# A helical minibinder against a Flavobacterium DUF4468 protein

The target was a DUF4468 domain-containing protein from Flavobacterium, with this sequence: MKTKLILLLLLCSFTSFSQTIEKLRVATKKIYDANYTMDFDTIVNLTYPKIVETLGGKNAMLNKLDSDYQNEEFRMRLELVTPVFQYSEIKKIEGKTFCVITYKNPIRYFFENKLDSDAAINKANWLTENSSTKEVFFEPKRNSINVKRISKLVAIADETTSKEWKFFNFDDSSQREIFKTLFIENTKKELGF

The starting design was a 91-residue minibinder: NEEEILEALRKIIEKLEEIFSKDDLIALLLFFLKRLRKKVKYYEKKAKKYPEGSPEAIAYEKIVRFLNKMIRVMMLQIYKLEEEIEAEEEQ

This is the structural model for those sequences.
Amino acid sequence: MKTKLILLLLLCSFTSFSQTIEKLRVATKKIYDANYTMDFDTIVNLTYPKIVETLGGKNAMLNKLDSDYQNEEFRMRLELVTPVFQYSEIKKIEGKTFCVITYKNPIRYFFENKLDSDAAINKANWLTENSSTKEVFFEPKRNSINVKRISKLVAIADETTSKEWKFFNFDDSSQREIFKTLFIENTKKELGF
Amino acid sequence: NEEEILEALRKIIEKLEEIFSKDDLIALLLFFLKRLRKKVKYYEKKAKKYPEGSPEAIAYEKIVRFLNKMIRVMMLQIYKLEEEIEAEEEQ
Repeated sequence: MKTKLILLLLLCSFTSFSQTIEKLRVATKKIYDANYTMDFDTIVNLTYPKIVETLGGKNAMLNKLDSDYQNEEFRMRLELVTPVFQYSEIKKIEGKTFCVITYKNPIRYFFENKLDSDAAINKANWLTENSSTKEVFFEPKRNSINVKRISKLVAIADETTSKEWKFFNFDDSSQREIFKTLFIENTKKELGF
Repeated sequence: NEEEILEALRKIIEKLEEIFSKDDLIALLLFFLKRLRKKVKYYEKKAKKYPEGSPEAIAYEKIVRFLNKMIRVMMLQIYKLEEEIEAEEEQ
């Protein structure tokens, strides 16, 4: 009788943990798909609330997303329909639940004006300096630059998110800086930063 | 209703695929995208002439957001057409 009760309690705990991981996989796919289809309202809704506040609110972040994806100079496209996500251990640190997600996330910039050799070198150098990769390749035939980027998301669930998974996008330097100011050194060390 | 207008735009582009080659349609969409960008800048400047949060600024900002939604619809169609061309070339 006691053995069956203990097994039932363990089974209930296991199913709760499985539902937490499944919700994370669903949320991660959702924010990636929102980036791929430029569904910026969904991106903002899945962004950690303090980021949206610090950037000046929803409309300010929507405007920034539009400028990041296209302007008079370029259009930007995510290359993968379905990336392969690598999830860290889920860690609870000071009442907040974290997971670091790493994935290959190549992007392509299509330039509105034809780049000659010197302009292409300058743009590739700029992208190398502003990305986490040196794998930056100009394709003259398409007038485009491919960036074979490795991306990270930091997923957080806490009271400010109503225990739902929200994200820091570490491809955005503003979000990296906000992360640094919000969390103490011990939290960053435990997540591998 | 904005969503109905955006869906109508998608359907118009799909019908234009029946008339234009994929390369010609991409060129046409890029031409309109450039013109939409000019309109976005125009209305952004108009919004900034009014106090932040004023009825006039909000109205112009709504126009800017809608124009950017149209640009995103066109970008997705351009990318779809580019993928179709590449798939045909591999055959």

The site combined a nonpolar patch (target Y36, T37, M38 and F40), a polar stretch (target D66, Q70, N71 and E72, with E112 nearby) and a basic region (target R75, R77, R108, K141 and R142). The binder met it with its second and third helices. All structures and binding effects described here were computed, not measured.

Each variant was made from the current lead, initially the starting design, and compared with it.

## 1. R37L

R37L, in helix 2, was predicted to be strongly deleterious. The arginine had hydrogen-bonded to target Q70 and the backbone of N71, and formed a salt bridge with target E112. Leucine can supply none of these bonds, which probably explains why the variant could not be placed reliably on the target.

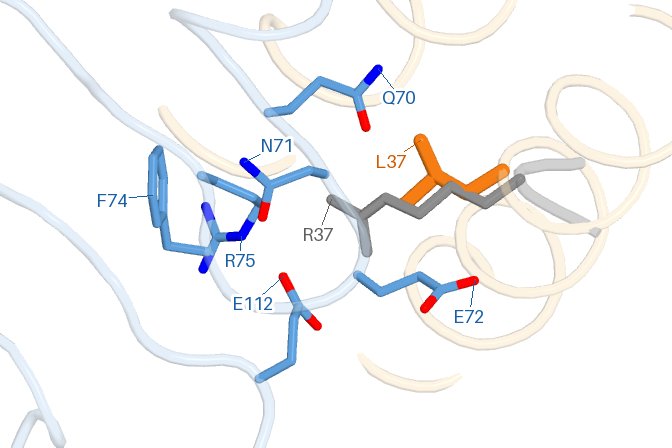
R37L overlaid on the lead's pose near target Q70, N71 and E112, with the old side chain gray, the new one orange and target residues blue. These views use one predicted model apiece and draw its polar contacts as dashes; the discussion ignores those that don't recur across predictions.

## 2. R37N and M75A

Combining R37N with M75A in helix 3 sharply lowered predicted affinity, and no dependable binding mode emerged. Asparagine is polar but lacks arginine's reach and charge, while alanine removes most of a side chain that had rested against target M38 and Q70. Either loss could have been responsible.

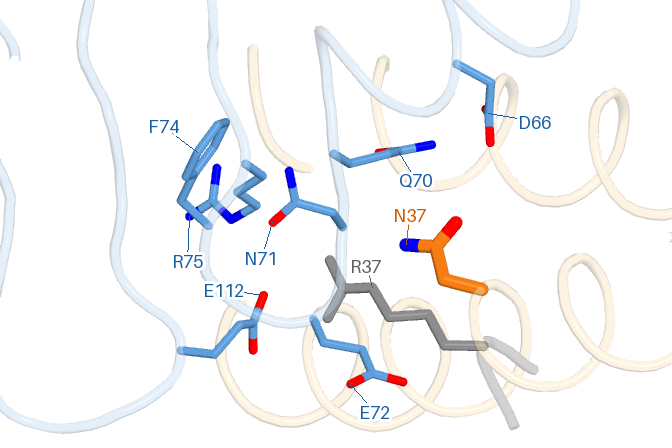
R37N beside target Q70, N71 and E112.

## 3. E44F

E44F, in helix 2, was predicted to be neutral. The glutamate had no consistent target contact, and the phenylalanine only grazed target N63, apparently too little for its nonpolar surface to matter.

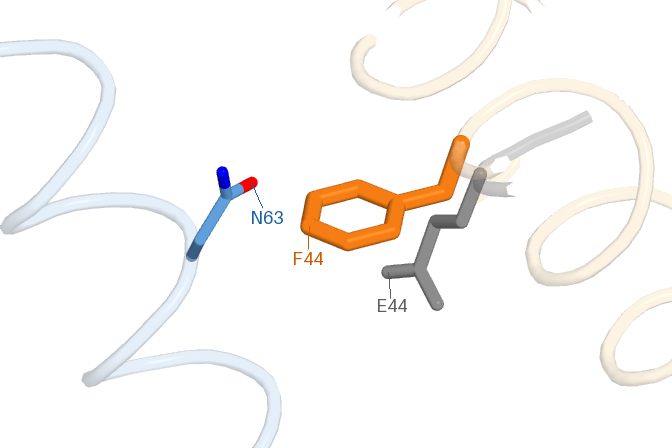
E44F with target N63.

## 4. L33R

With L33R in helix 2, predicted affinity rose. Leucine had merely brushed target Q70. Arginine lay against it, hydrogen-bonded to it and to the target N71 backbone, and paired with target E112.

Binder R37, one helical turn away, gave up its own bonds to N71 and E112, so the gain may have come from serving the same polar pocket from a better position. In helix 3, Y79 also gained packing with target M76, and E86 gained a salt bridge to target R77 while nearing the like-charged target E79. This variant became the current lead.

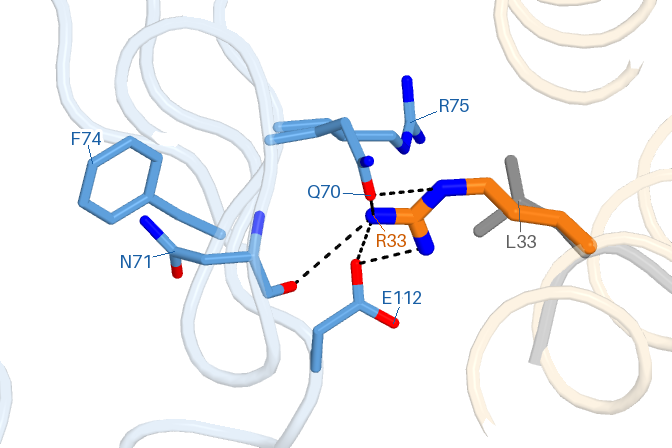
L33R with target Q70, N71 and E112.

## 5. Y79T and E82I

The helix 3 pair Y79T and E82I underperformed badly in silico, leaving the binder's position uncertain. The tyrosine had contacted target M38, R75, M76 and R77 and hydrogen-bonded to the M76 backbone. The glutamate had formed salt bridges with target R75 and R77 and touched F110. Lost packing, lost charge pairing or the poorer helix propensity of β-branched residues could each have contributed.

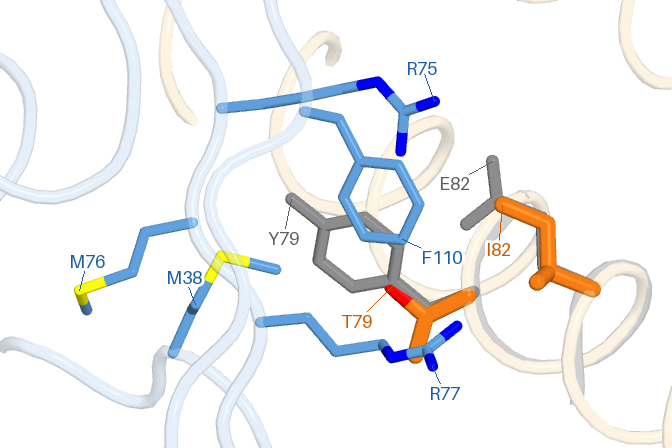
Y79T and E82I overlaid on the lead's pose near target M38, R75, M76, R77 and F110.

## 6. K39I and E83Q

K39I in helix 2 and E83Q in helix 3 together left predicted affinity about level. Position 39 stayed clear of the target. Glutamine 83 lost the salt bridge to target R77 but still lay against that residue, kept a hydrogen bond to target Y36 and added one to the target E79 backbone. The lead was retained.

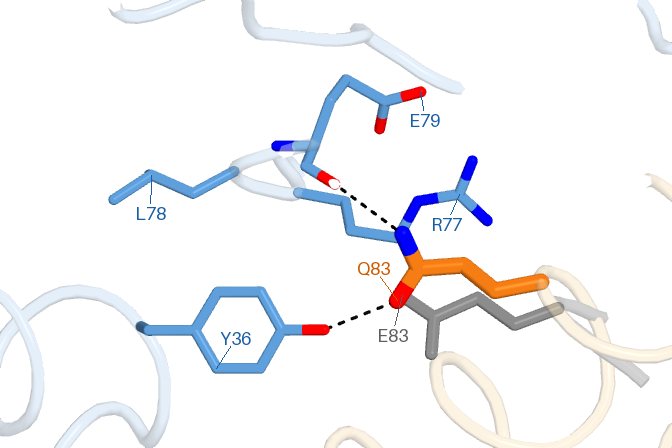
E83Q with target Y36, R77, L78 and E79.

## 7. E83R

The charge reversal E83R was predicted to be neutral. Arginine brought a positive charge close to target R77, but it also hydrogen-bonded to target Y36 and the L78 backbone and packed against Y36 and R77. These contacts may have offset the repulsion, or the original salt bridge may have been worth little.

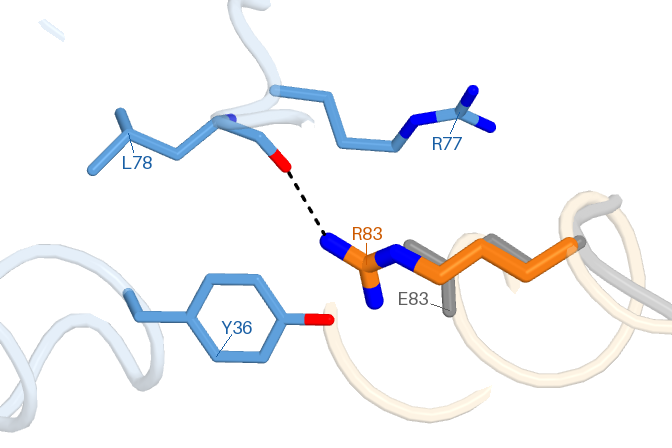
E83R with target Y36, R77 and L78.

## 8. E83A

E83A performed much like the current lead in silico. Alanine lost both the hydrogen bond to target Y36 and the salt bridge to target R77, which it now scarcely reached. With glutamine and arginine also tolerated, position 83 appeared to contribute little despite its well-matched contacts.

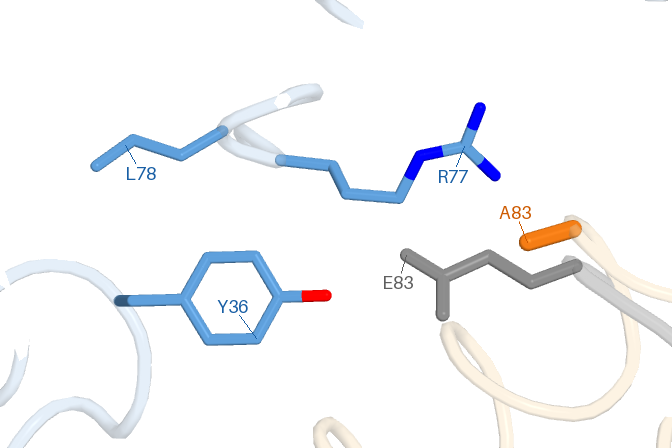
E83A with target Y36, R77 and L78.

## 9. R37Q and R72Y

R37Q combined with R72Y in helix 3 was expected to reduce affinity greatly, and gave no trustworthy model of the complex. In the current lead, R37 only leaned on target Q70 and N71. Binder R72 did more: it lay across target M38 and F40, hydrogen-bonded to the M38 backbone and paired with target D66. Tyrosine cannot form that salt bridge, making R72Y the likelier cause, although it was not tested alone.

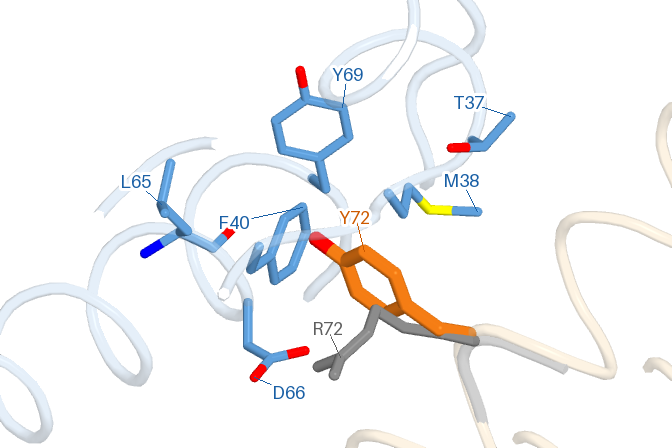
R72Y overlaid on the lead's pose near target M38, F40 and D66.

## 10. R65D and L76F

Predicted affinity fell with R65D and L76F, both in helix 3. Aspartate lost the arginine's contact with target N59, and phenylalanine sat against target Y36 and T37 where leucine had met T37 and M38. Binder N68 and R72 also lost their contacts with target D66. Either the added negative charge or the bulkier ring might have unsettled this part of the helix.

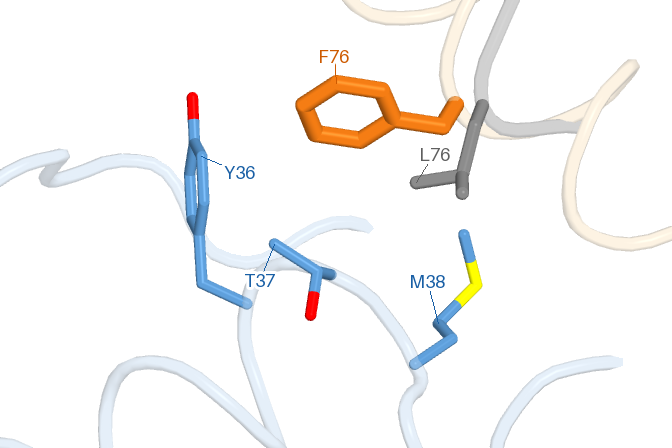
L76F with target Y36, T37 and M38.

## 11. K69L and E86M

The helix 3 mutations K69L and E86M were jointly predicted to be deleterious. The lysine had only skimmed target D41, and leucine made no lasting contact. Methionine 86 still touched target R142 but lost the salt bridges to target R77 and R108, while binder E82 lost its pairing with R77. Weaker charge complementarity was a plausible cause, though the mutations were not separated.

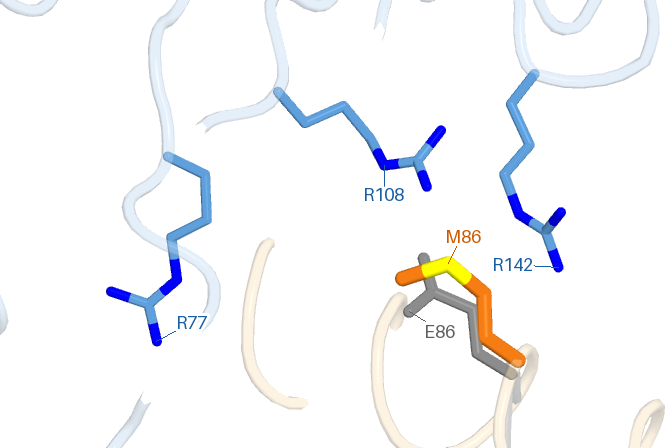
E86M with target R77, R108 and R142.

## 12. L30F and R72V

L30F in helix 2, together with R72V, underperformed by a wide margin in silico. Phenylalanine kept the leucine's contact with target R75. Valine, however, hardly reached target M38 and F40 and lost the bonds to target D66 and the M38 backbone. Binder Y79 also came away from target M76. Like variant 9, this pointed to the importance of R72 without isolating it.

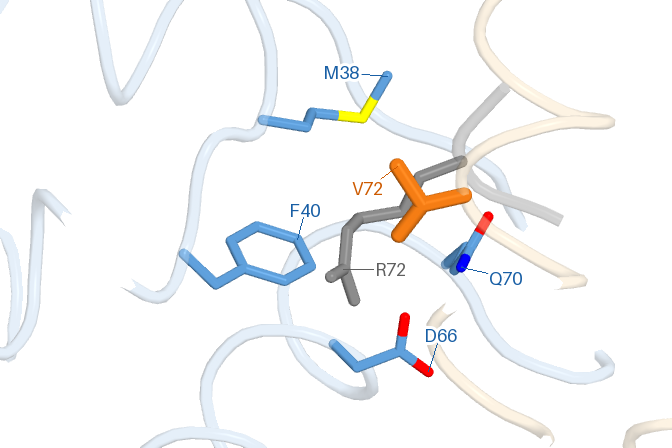
R72V with target M38, F40, D66 and Q70.

## 13. Y79D

Y79D caused a steep fall in predicted affinity, with no convincing bound arrangement. An acid might seem suited to target R75 and R77, but the tyrosine had also covered target M38 and M76. A short carboxylate there may have been costly to strip of water, or may have repelled binder E82 and E83.

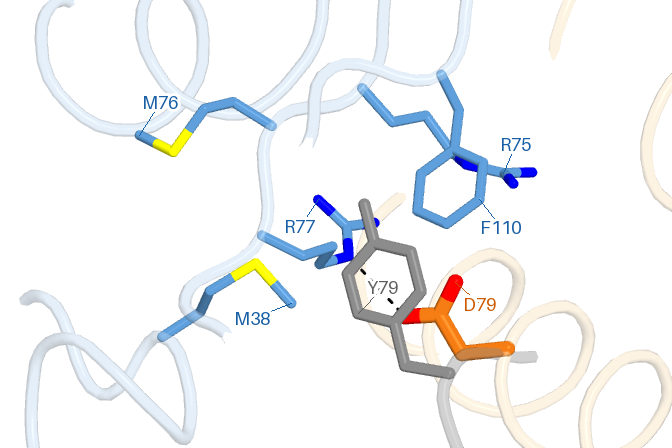
Y79D with target M38, R75, M76, R77 and F110.

## 14. Y79H

Y79H was predicted to be neutral. Histidine stayed against target M38 and R77 but lost the contacts with target R75 and M76, including the backbone hydrogen bond. Binder R72 also lost its bond to the target M38 backbone. A smaller, largely uncharged side chain thus seemed sufficient, and the lead was unchanged.

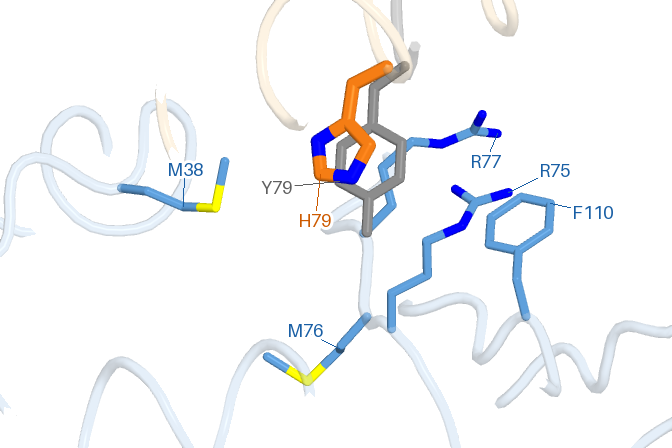
Y79H with target M38, R75, M76, R77 and F110.

## 15. R33T

R33T was expected to reduce affinity. Threonine made no sustained target contact, and binder R37 resumed its bonds to target E112 and the N71 backbone, while binder Y79 lost hold of target M76. The result supported the inference that an arginine served this pocket better from position 33 than from 37.

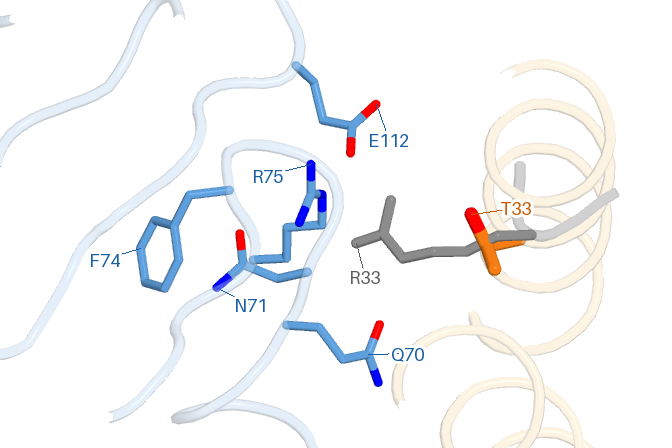
R33T with target Q70, N71 and E112.

## 16. E89W

Predicted affinity fell with E89W, near the end of helix 3. The glutamate had formed salt bridges with target K141 and R142, whereas tryptophan only rested on R142. This basic edge of the site appeared to favor opposite charge over aromatic bulk.

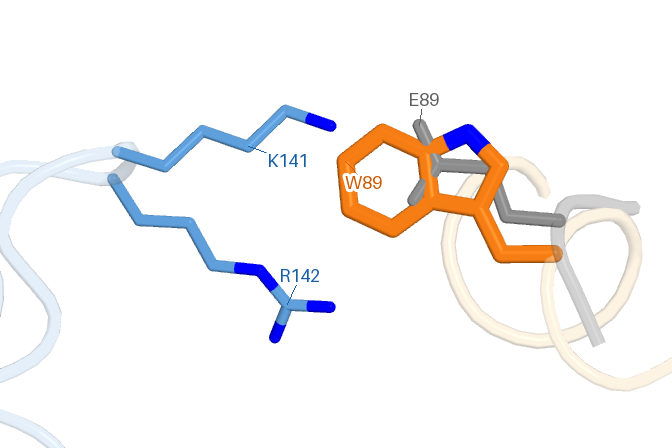
E89W with target K141 and R142.

## 17. R37L and Y79N

R37L combined with Y79N outperformed the current lead in silico. Leucine packed against target N71 and E72, where arginine had touched Q70 and N71. The same mutation had been strongly deleterious in the predictions for variant 1, but binder R33 now supplied the polar bonds, which probably freed position 37 for a nonpolar residue.

Asparagine 79 contacted only target R77. Its contrast with the similarly sized aspartate suggested that charge had been the problem in variant 13, although the backgrounds differed at position 37. Binder M75 gained contact with target R75, while binder R72 lost its bond to the target M38 backbone and binder E82 left target F110. These contacts did not clearly explain the gain, and neither mutation could be credited alone. Both were carried forward.

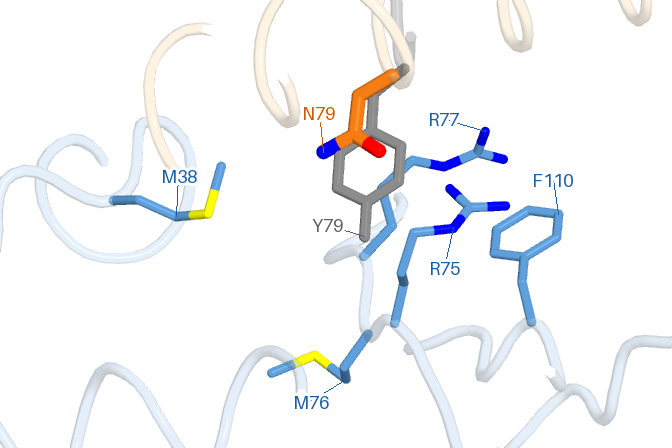
Y79N with target M38, R75, M76, R77 and F110.

## The final design

Variant 17, carrying L33R, R37L and Y79N, was the best overall. It far outperformed the starting design in silico, and its interface was predicted with confidence.

Its sequence was: NEEEILEALRKIIEKLEEIFSKDDLIALLLFFRKRLLKKVKYYEKKAKKYPEGSPEAIAYEKIVRFLNKMIRVMMLQINKLEEEIEAEEEQ

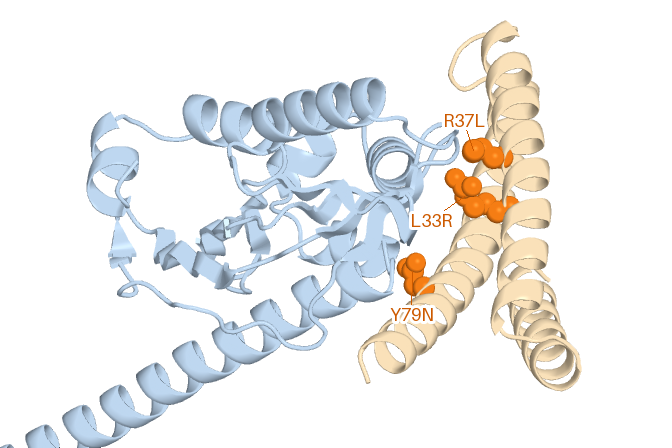
The whole final complex, with the target pale blue, the binder pale orange and side chains that differ from the start as orange spheres.

## What this target wants from a binder

The predictions favored an arginine reaching target Q70, the N71 backbone and E112, preferably from binder position 33. Leucine at 37 was accommodated in a design carrying R33, but not when R37 alone served that pocket.

In helix 3, they favored keeping R72, whose long chain covered target M38 and F40 while its charge met D66. Binder M75 and L76 added nonpolar packing around target M38, though neither was tested alone. Acids suited the target's basic region at binder positions 82, 86 and 89, with the clearest evidence at 89.

Binder position 79 accepted tyrosine, histidine or, alongside L37, asparagine. Position 83 tolerated varied side chains, and an aromatic ring at 44 brought no clear gain. The predictions argued against aspartate at 79, against leaving the E112 pocket without an arginine and, less conclusively, against replacing R72 or trading the acids at 82 and 86 for nonpolar residues.